The starting design is a 68-residue helical minibinder that lays its third helix across strands and loops of the target, the bacterial imidazole glycerol phosphate synthase subunit HisH. Nothing has been assayed: all structures and binding effects are computed predictions.

Target: MKVVIIDYGAGNIFSVQQAFKRLGIEATLSNEEAEIRTATHVIFPGVGHAKSAMEQLKSTGLDKMIPTLKQPVLGICLGMQLMCGWNEEGNLDGLGIFQARIQLIKSQFPDYPIPHMGWNDVQLNGKSETFYFVHSYVAEICEETSGITSYPTPFSAALKKDNFYGVQFHPEKSGVAGENLLNQFLAE

Starting design: QRMTKKEDIKEAIREVLKDEDRERLLDRLDEIPAQDISPKMWQLVADAFQGILPPEEFAKRALEELNQ

Here is the predicted structure of the unmutated complex.
Amino acid sequence: MKVVIIDYGAGNIFSVQQAFKRLGIEATLSNEEAEIRTATHVIFPGVGHAKSAMEQLKSTGLDKMIPTLKQPVLGICLGMQLMCGWNEEGNLDGLGIFQARIQLIKSQFPDYPIPHMGWNDVQLNGKSETFYFVHSYVAEICEETSGITSYPTPFSAALKKDNFYGVQFHPEKSGVAGENLLNQFLAE
Amino acid sequence: QRMTKKEDIKEAIREVLKDEDRERLLDRLDEIPAQDISPKMWQLVADAFQGILPPEEFAKRALEELNQ
């Protein structure tokens, strides 16, 4: 088993690497296509603004490479959002792996402050589990939706299409529920 | 749902800050209702928690926001 975390400069890779280390796995950081393609599992993480992240992907050609991957790929937070369609935050097209649009949280302050920050329940794989969220934009509900939460309206907490998986929450910060999700991904 | 929204922001602050700035900020937040916490404060905490905003800069901006 070889886990590669895509290191394209959009932060949070250390927290993800430490989560895999707690599972007994030394994840490799890489932005090189050849090394990424040798992985059994690929992690596409990210935090921050969609525009700068997409520019970084384009500067290394990763924007064209990632959609061609055939092994299991997990997008986390911004990584999932970049795998989607049109993205309001950056006014740009994402990688187009998932068809969902990315839109600002429809929330009425003060009852639902933006960003959505904290623990929230997710309906995923026929059960409810609690994961940690920190984000201002959401993927709409669509055909690829595999997990649902609300804040306050429903959105895609998880997406799946073929070998591509995405989660809006941070499994690396979600304790046992997050570890279980990462182990389930590794079994793909 | 889980905890109150104020407890979520306080938990994030505890993870980001480790010193007297943490206690000062948490004490100030306890003095205001959750609905009175500004959108700017929420964004500052989220940015710090995600590693976008360095802890020292976060502490400065957050205390300035609350001292108005």

The binder's third helix runs from around target Phe109, past Pro115 and Met117, to Tyr132 and Val134. The loop after it meets target Val47 and Gly48. This design is the initial template, and each mutant is built on and compared with the current template.

The first mutant combines Q35K and A46V. Binder Gln35, in a loop, touches target Pro110, and Ala46, in the third helix, rests on target Pro115. Once these changes are made, predicted binding is far looser. No reliable pose emerges, and neither change can be singled out.

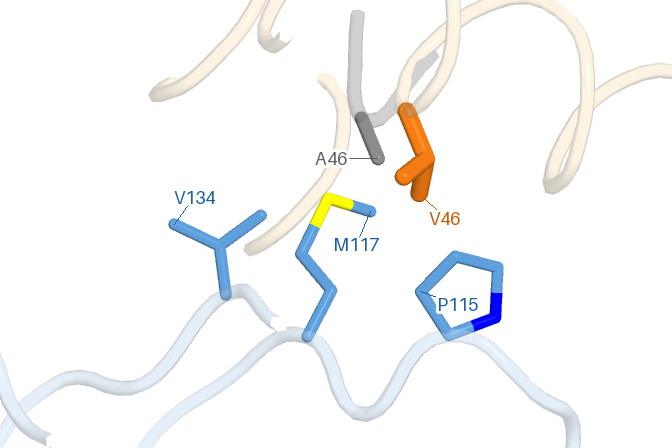
A46V beside target Pro115, Met117 and Val134, with the old side chain gray, the new one orange and target residues blue. Here and below, any dashes link polar atoms that lie close in one sampled model; the text follows the consensus of the predictions, so the two can differ.

A46L alone enlarges the alanine facing target Pro115. The predicted effect is a large decrease in binding. The binder has no dependable placement, which suggests that the helix lies too close to the target here to fit leucine.

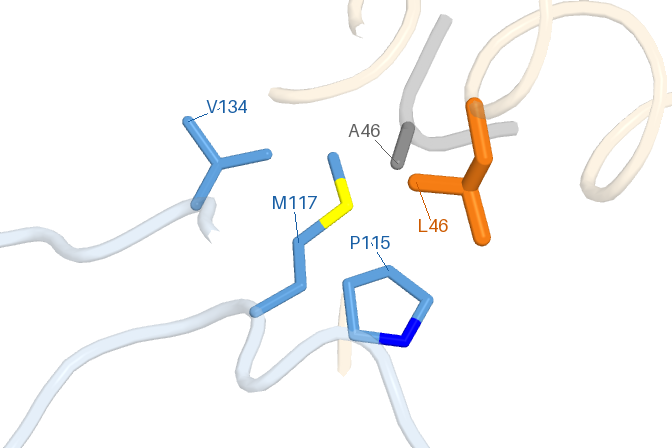
A46L with target Pro115, Met117 and Val134.

P39D and Q50F alter opposite ends of the third helix. Binder Pro39 touches target Phe109, while Gln50 meets target Val47 and Val134 and hydrogen-bonds to the Val134 backbone. The bottom line is much poorer predicted binding, with an uncertain pose. Phenylalanine's side chain cannot make that hydrogen bond, though the new charge at position 39 could also be responsible.

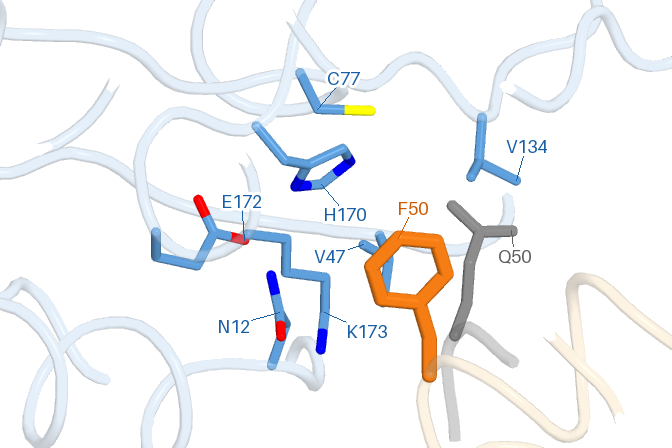
Q50F among target Val47, Val134, His170 and Lys173.

F49M replaces a third-helix ring that lies against target Tyr132, Val134 and Lys173. With it, the binder is expected to bind far more avidly, and this mutant becomes the template. Met49 keeps the Tyr132 contact and makes a backbone hydrogen bond to Lys173. Binder Trp42 gains a hydrogen bond to the target Pro115 backbone but leaves target Phe109, and binder Ile9 and Gln35 lose their contacts. A flexible, nonpolar side chain may let the helix settle better than a rigid ring does.

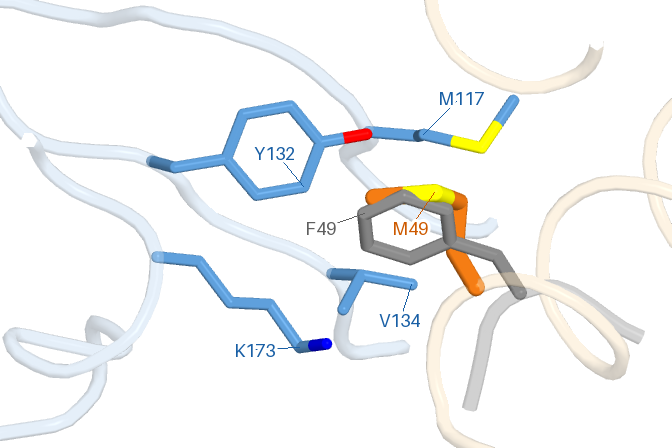
F49M with target Met117, Tyr132, Val134 and Lys173.

Next come E11F and I52Y. Binder Glu11, in the first helix, hydrogen-bonds to target Trp119, and loop residue Ile52 covers target Val47 and Gly48. Computed binding is about the same, so the template stays. In a shifted pose, Phe11 meets target Tyr132, while Tyr52 touches target Gly48, His49 and Glu89, hydrogen-bonding to the last. Binder Glu15 gains a salt bridge to target Lys173, but Trp42 and Met49 lose their hydrogen bonds, so gains and losses plausibly cancel.

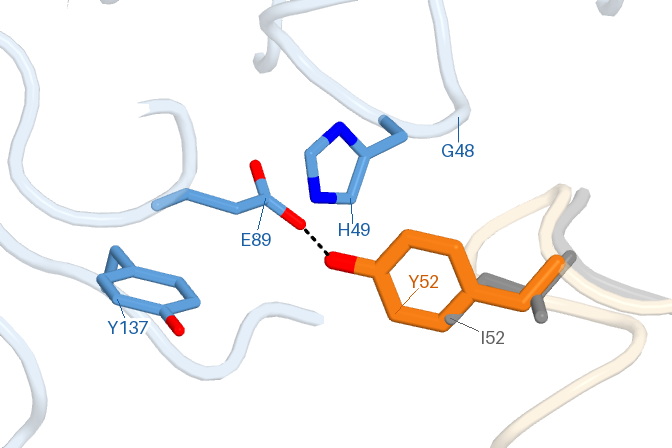
I52Y near target Gly48, His49 and Glu89, with the old binder laid onto the new pose.

D8S shortens a first-helix residue that grazes target Met117 and Gly118, and I52L reshapes the side chain over target Val47 and Gly48. Once both are adopted, the binder is predicted to hold more tightly, and they join F49M in the template. Ser8 and Leu52 touch the same residues as their predecessors, so the contacts neither explain the gain nor assign it to either change.

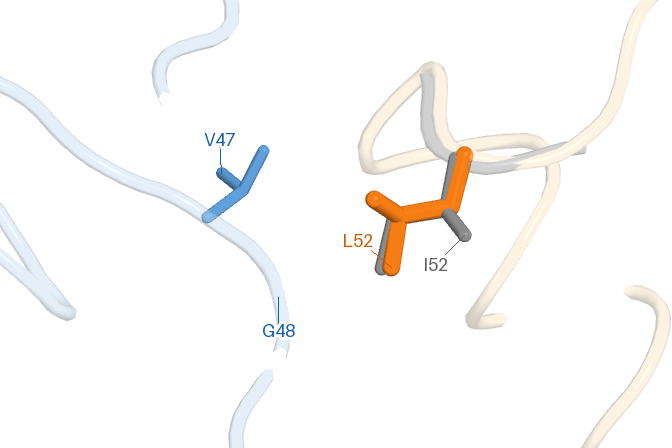
I52L with target Val47 and Gly48.

R2Y and L52F introduce rings at binder Arg2, a loop residue with no lasting target contact, and at Leu52, over target Val47 and Gly48. Predicted binding decreases. Tyr2 skims target Trp119 and Asn120, and Phe52 keeps leucine's partners. Binder Met3 and Lys5 gain contacts, but Met49 and Gln50 lose their hydrogen bonds, which may matter more.

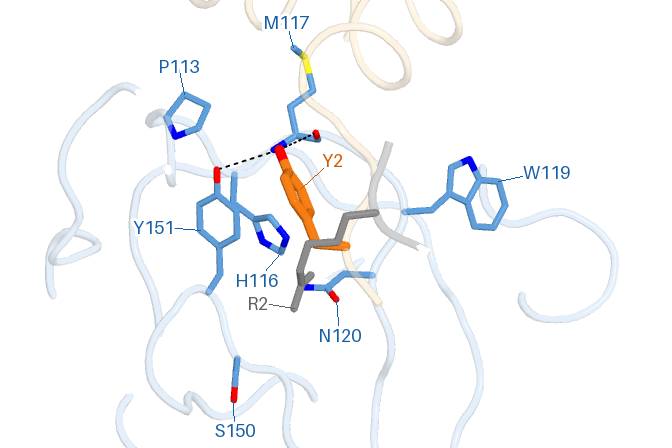
R2Y near target Trp119, Asn120 and Tyr151.

L52N swaps the leucine on target Val47 and Gly48 for a polar amide. The upshot is poorer predicted binding. Asn52 only brushes those residues, probably because a small polar group covers this nonpolar patch badly.

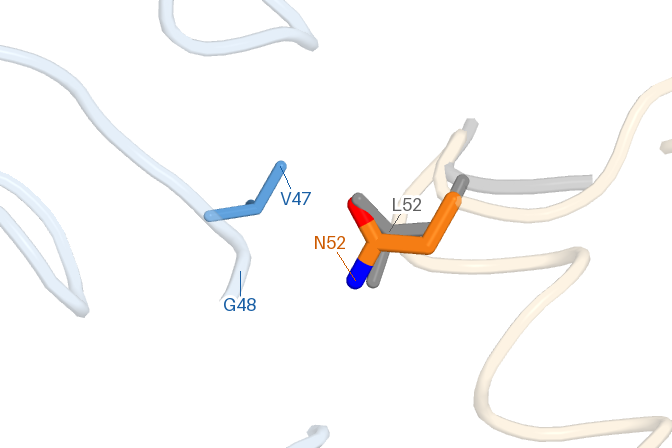
L52N beside target Val47 and Gly48.

Q50W replaces the glutamine that touches target Val47 and Val134 and bonds to the latter's backbone. With this change, the modelled binder binds less avidly. Trp50 preserves those interactions and adds target Pro115 and His135, and the binder's N-terminus gains contacts, while Leu52 leaves target Gly48. The bulky ring may disturb the neighbouring loop, but the contacts give no clear explanation.

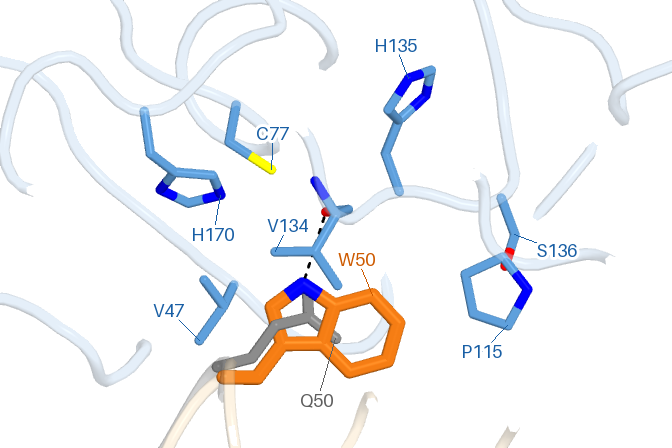
Q50W among target Val47, Pro115, Val134 and His135.

R2H alters the unengaged Arg2, and A46Q lengthens the alanine against target Pro115. Computed binding is far weaker, and no trustworthy pose is found. Given the result for A46L, crowding at position 46 is the likelier cause.

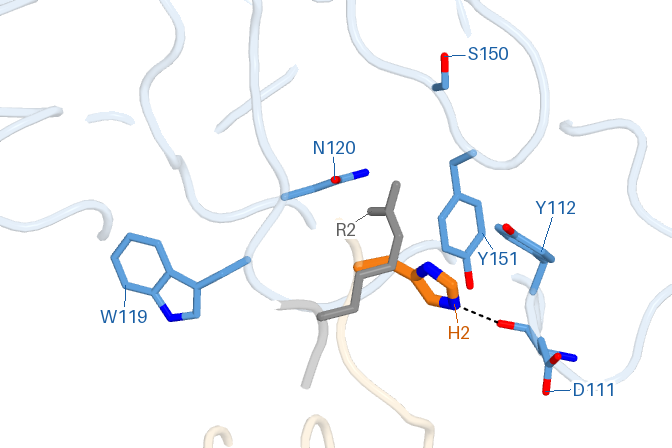
R2H near target Tyr112, Trp119 and Asn120.

A46L is now paired with L52M, changing the alanine on target Pro115 and the leucine on target Val47 and Gly48. Once both are in place, the predicted hold is far looser. The pose is again unresolved, so methionine apparently cannot make up for leucine at position 46.

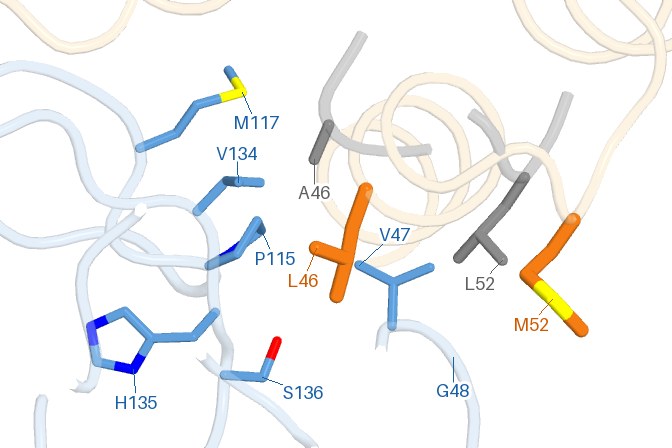
A46L and L52M with target Val47, Gly48, Pro115 and Val134.

R2K and A46K put lysines at Arg2, which has no steady partner, and Ala46, which faces target Pro115. Predicted binding drops steeply, with no convincing pose. A long, charged side chain probably fits badly in alanine's space, although the pair does not isolate that effect.

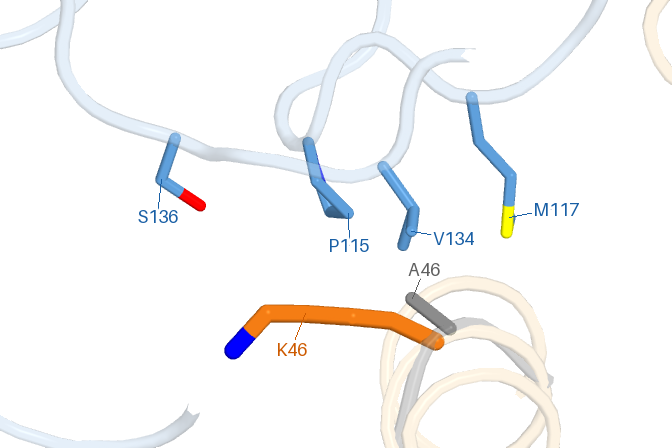
A46K beside target Pro115, Met117 and Val134.

W42L removes the third-helix indole that lies on target Pro113 and Met117 and hydrogen-bonds to the Pro115 backbone. The bottom line is far poorer predicted binding. Leu42 retains only Pro113, and binder Gln43 loses touch with target Pro115. Leucine lacks both the broad ring and its NH donor, which likely accounts for the loss.

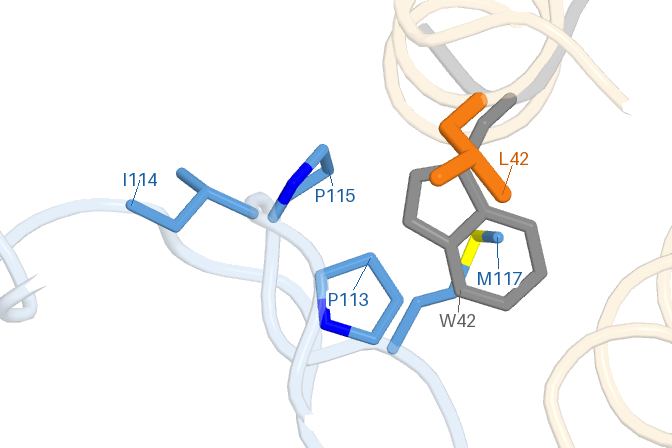
W42L with target Pro113, Pro115 and Met117.

M49Y and Q50N change neighbours: Met49 engages target Tyr132 and Lys173, and Gln50 engages target Val47 and Val134. With both, the binder is expected to bind far less avidly. The new residues keep those partners but lose the hydrogen bonds to Lys173 and Val134, and binder Gln43 and Leu52 also shed contacts. Asparagine may be too short to reach the target backbone, and tyrosine may bring back the drawbacks of a ring.

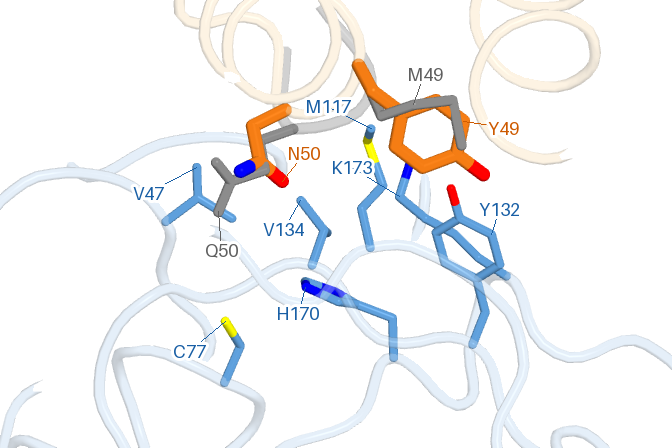
M49Y and Q50N among target Val47, Tyr132, Val134 and Lys173.

A46V and M49E replace the alanine on target Pro115 and the methionine at target Tyr132 and Lys173. Computed binding is much weaker. Val46 touches target Pro115 and Met117, while Glu49 hydrogen-bonds to Tyr132 and forms a salt bridge with Lys173. However, binder Gln43 leaves Pro115, and Gln50 loses target Val47 and its hydrogen bond. Valine may be wedging the helix away from the surface.

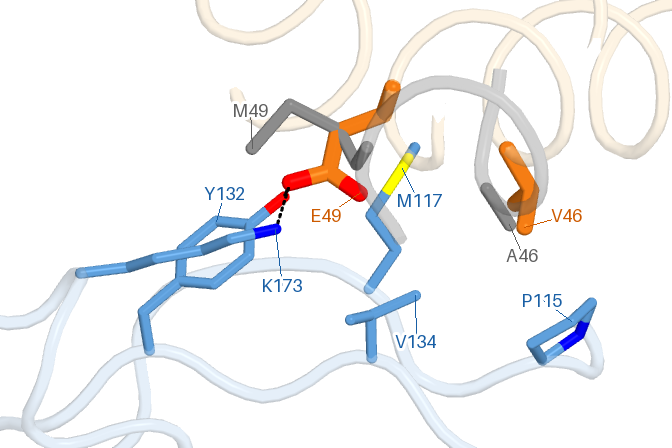
A46V and M49E with target Pro115, Met117, Tyr132 and Lys173.

M49E alone puts a charge where methionine rests on target Tyr132 and makes a backbone bond to Lys173. Once it is introduced, predicted binding is looser, though the drop is smaller than with A46V alongside. Glu49 keeps both interactions and adds a hydrogen bond to Tyr132 and a salt bridge with Lys173, but binder Gln50 loses its bond to target Val134. That loss, and the cost of stripping water from a carboxylate, may outweigh the additions.

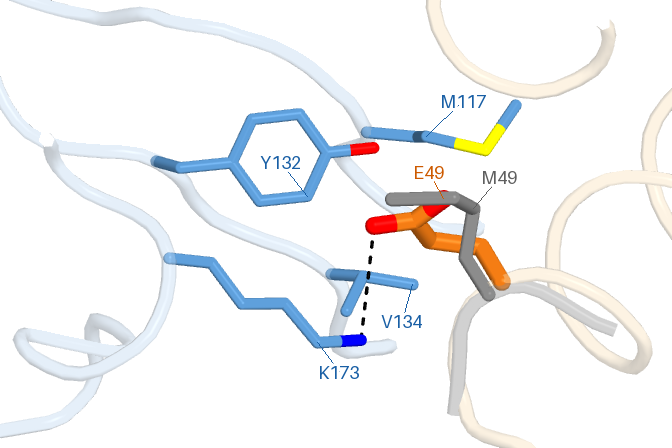
M49E beside target Tyr132, Val134 and Lys173.

The best design is the template carrying D8S, F49M and I52L. It is predicted to bind far better than the starting design, and its interface is modelled with confidence.

Final design: QRMTKKESIKEAIREVLKDEDRERLLDRLDEIPAQDISPKMWQLVADAMQGLLPPEEFAKRALEELNQ

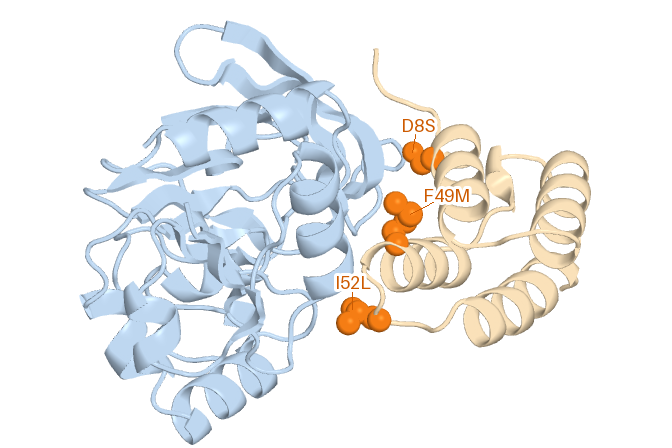
The final complex, with the target pale blue, the binder pale orange and the side chains changed by D8S, F49M and I52L as orange spheres.

Against this target, the predictions favor a closely seated third helix. On the binder, that means tryptophan at position 42 to cover target Pro113 and Met117 and bond to the Pro115 backbone, with a small alanine at 46 against Pro115. Binder Gln43 and Val45 add packing nearby. Position 49 does best with flexible, nonpolar methionine on target Tyr132, and position 50 with glutamine, which reaches the target Val134 backbone without much bulk. A nonpolar residue at 52 suits target Val47 and Gly48, although leucine's advantage over isoleucine is seen only together with D8S.

The predictions argue against enlarging binder Ala46, trimming Trp42, or placing glutamate at 49, tryptophan at 50 or asparagine at 52. Extra contacts, even salt bridges, tend to bring no predicted benefit when the hydrogen bonds along the third helix are lost in exchange.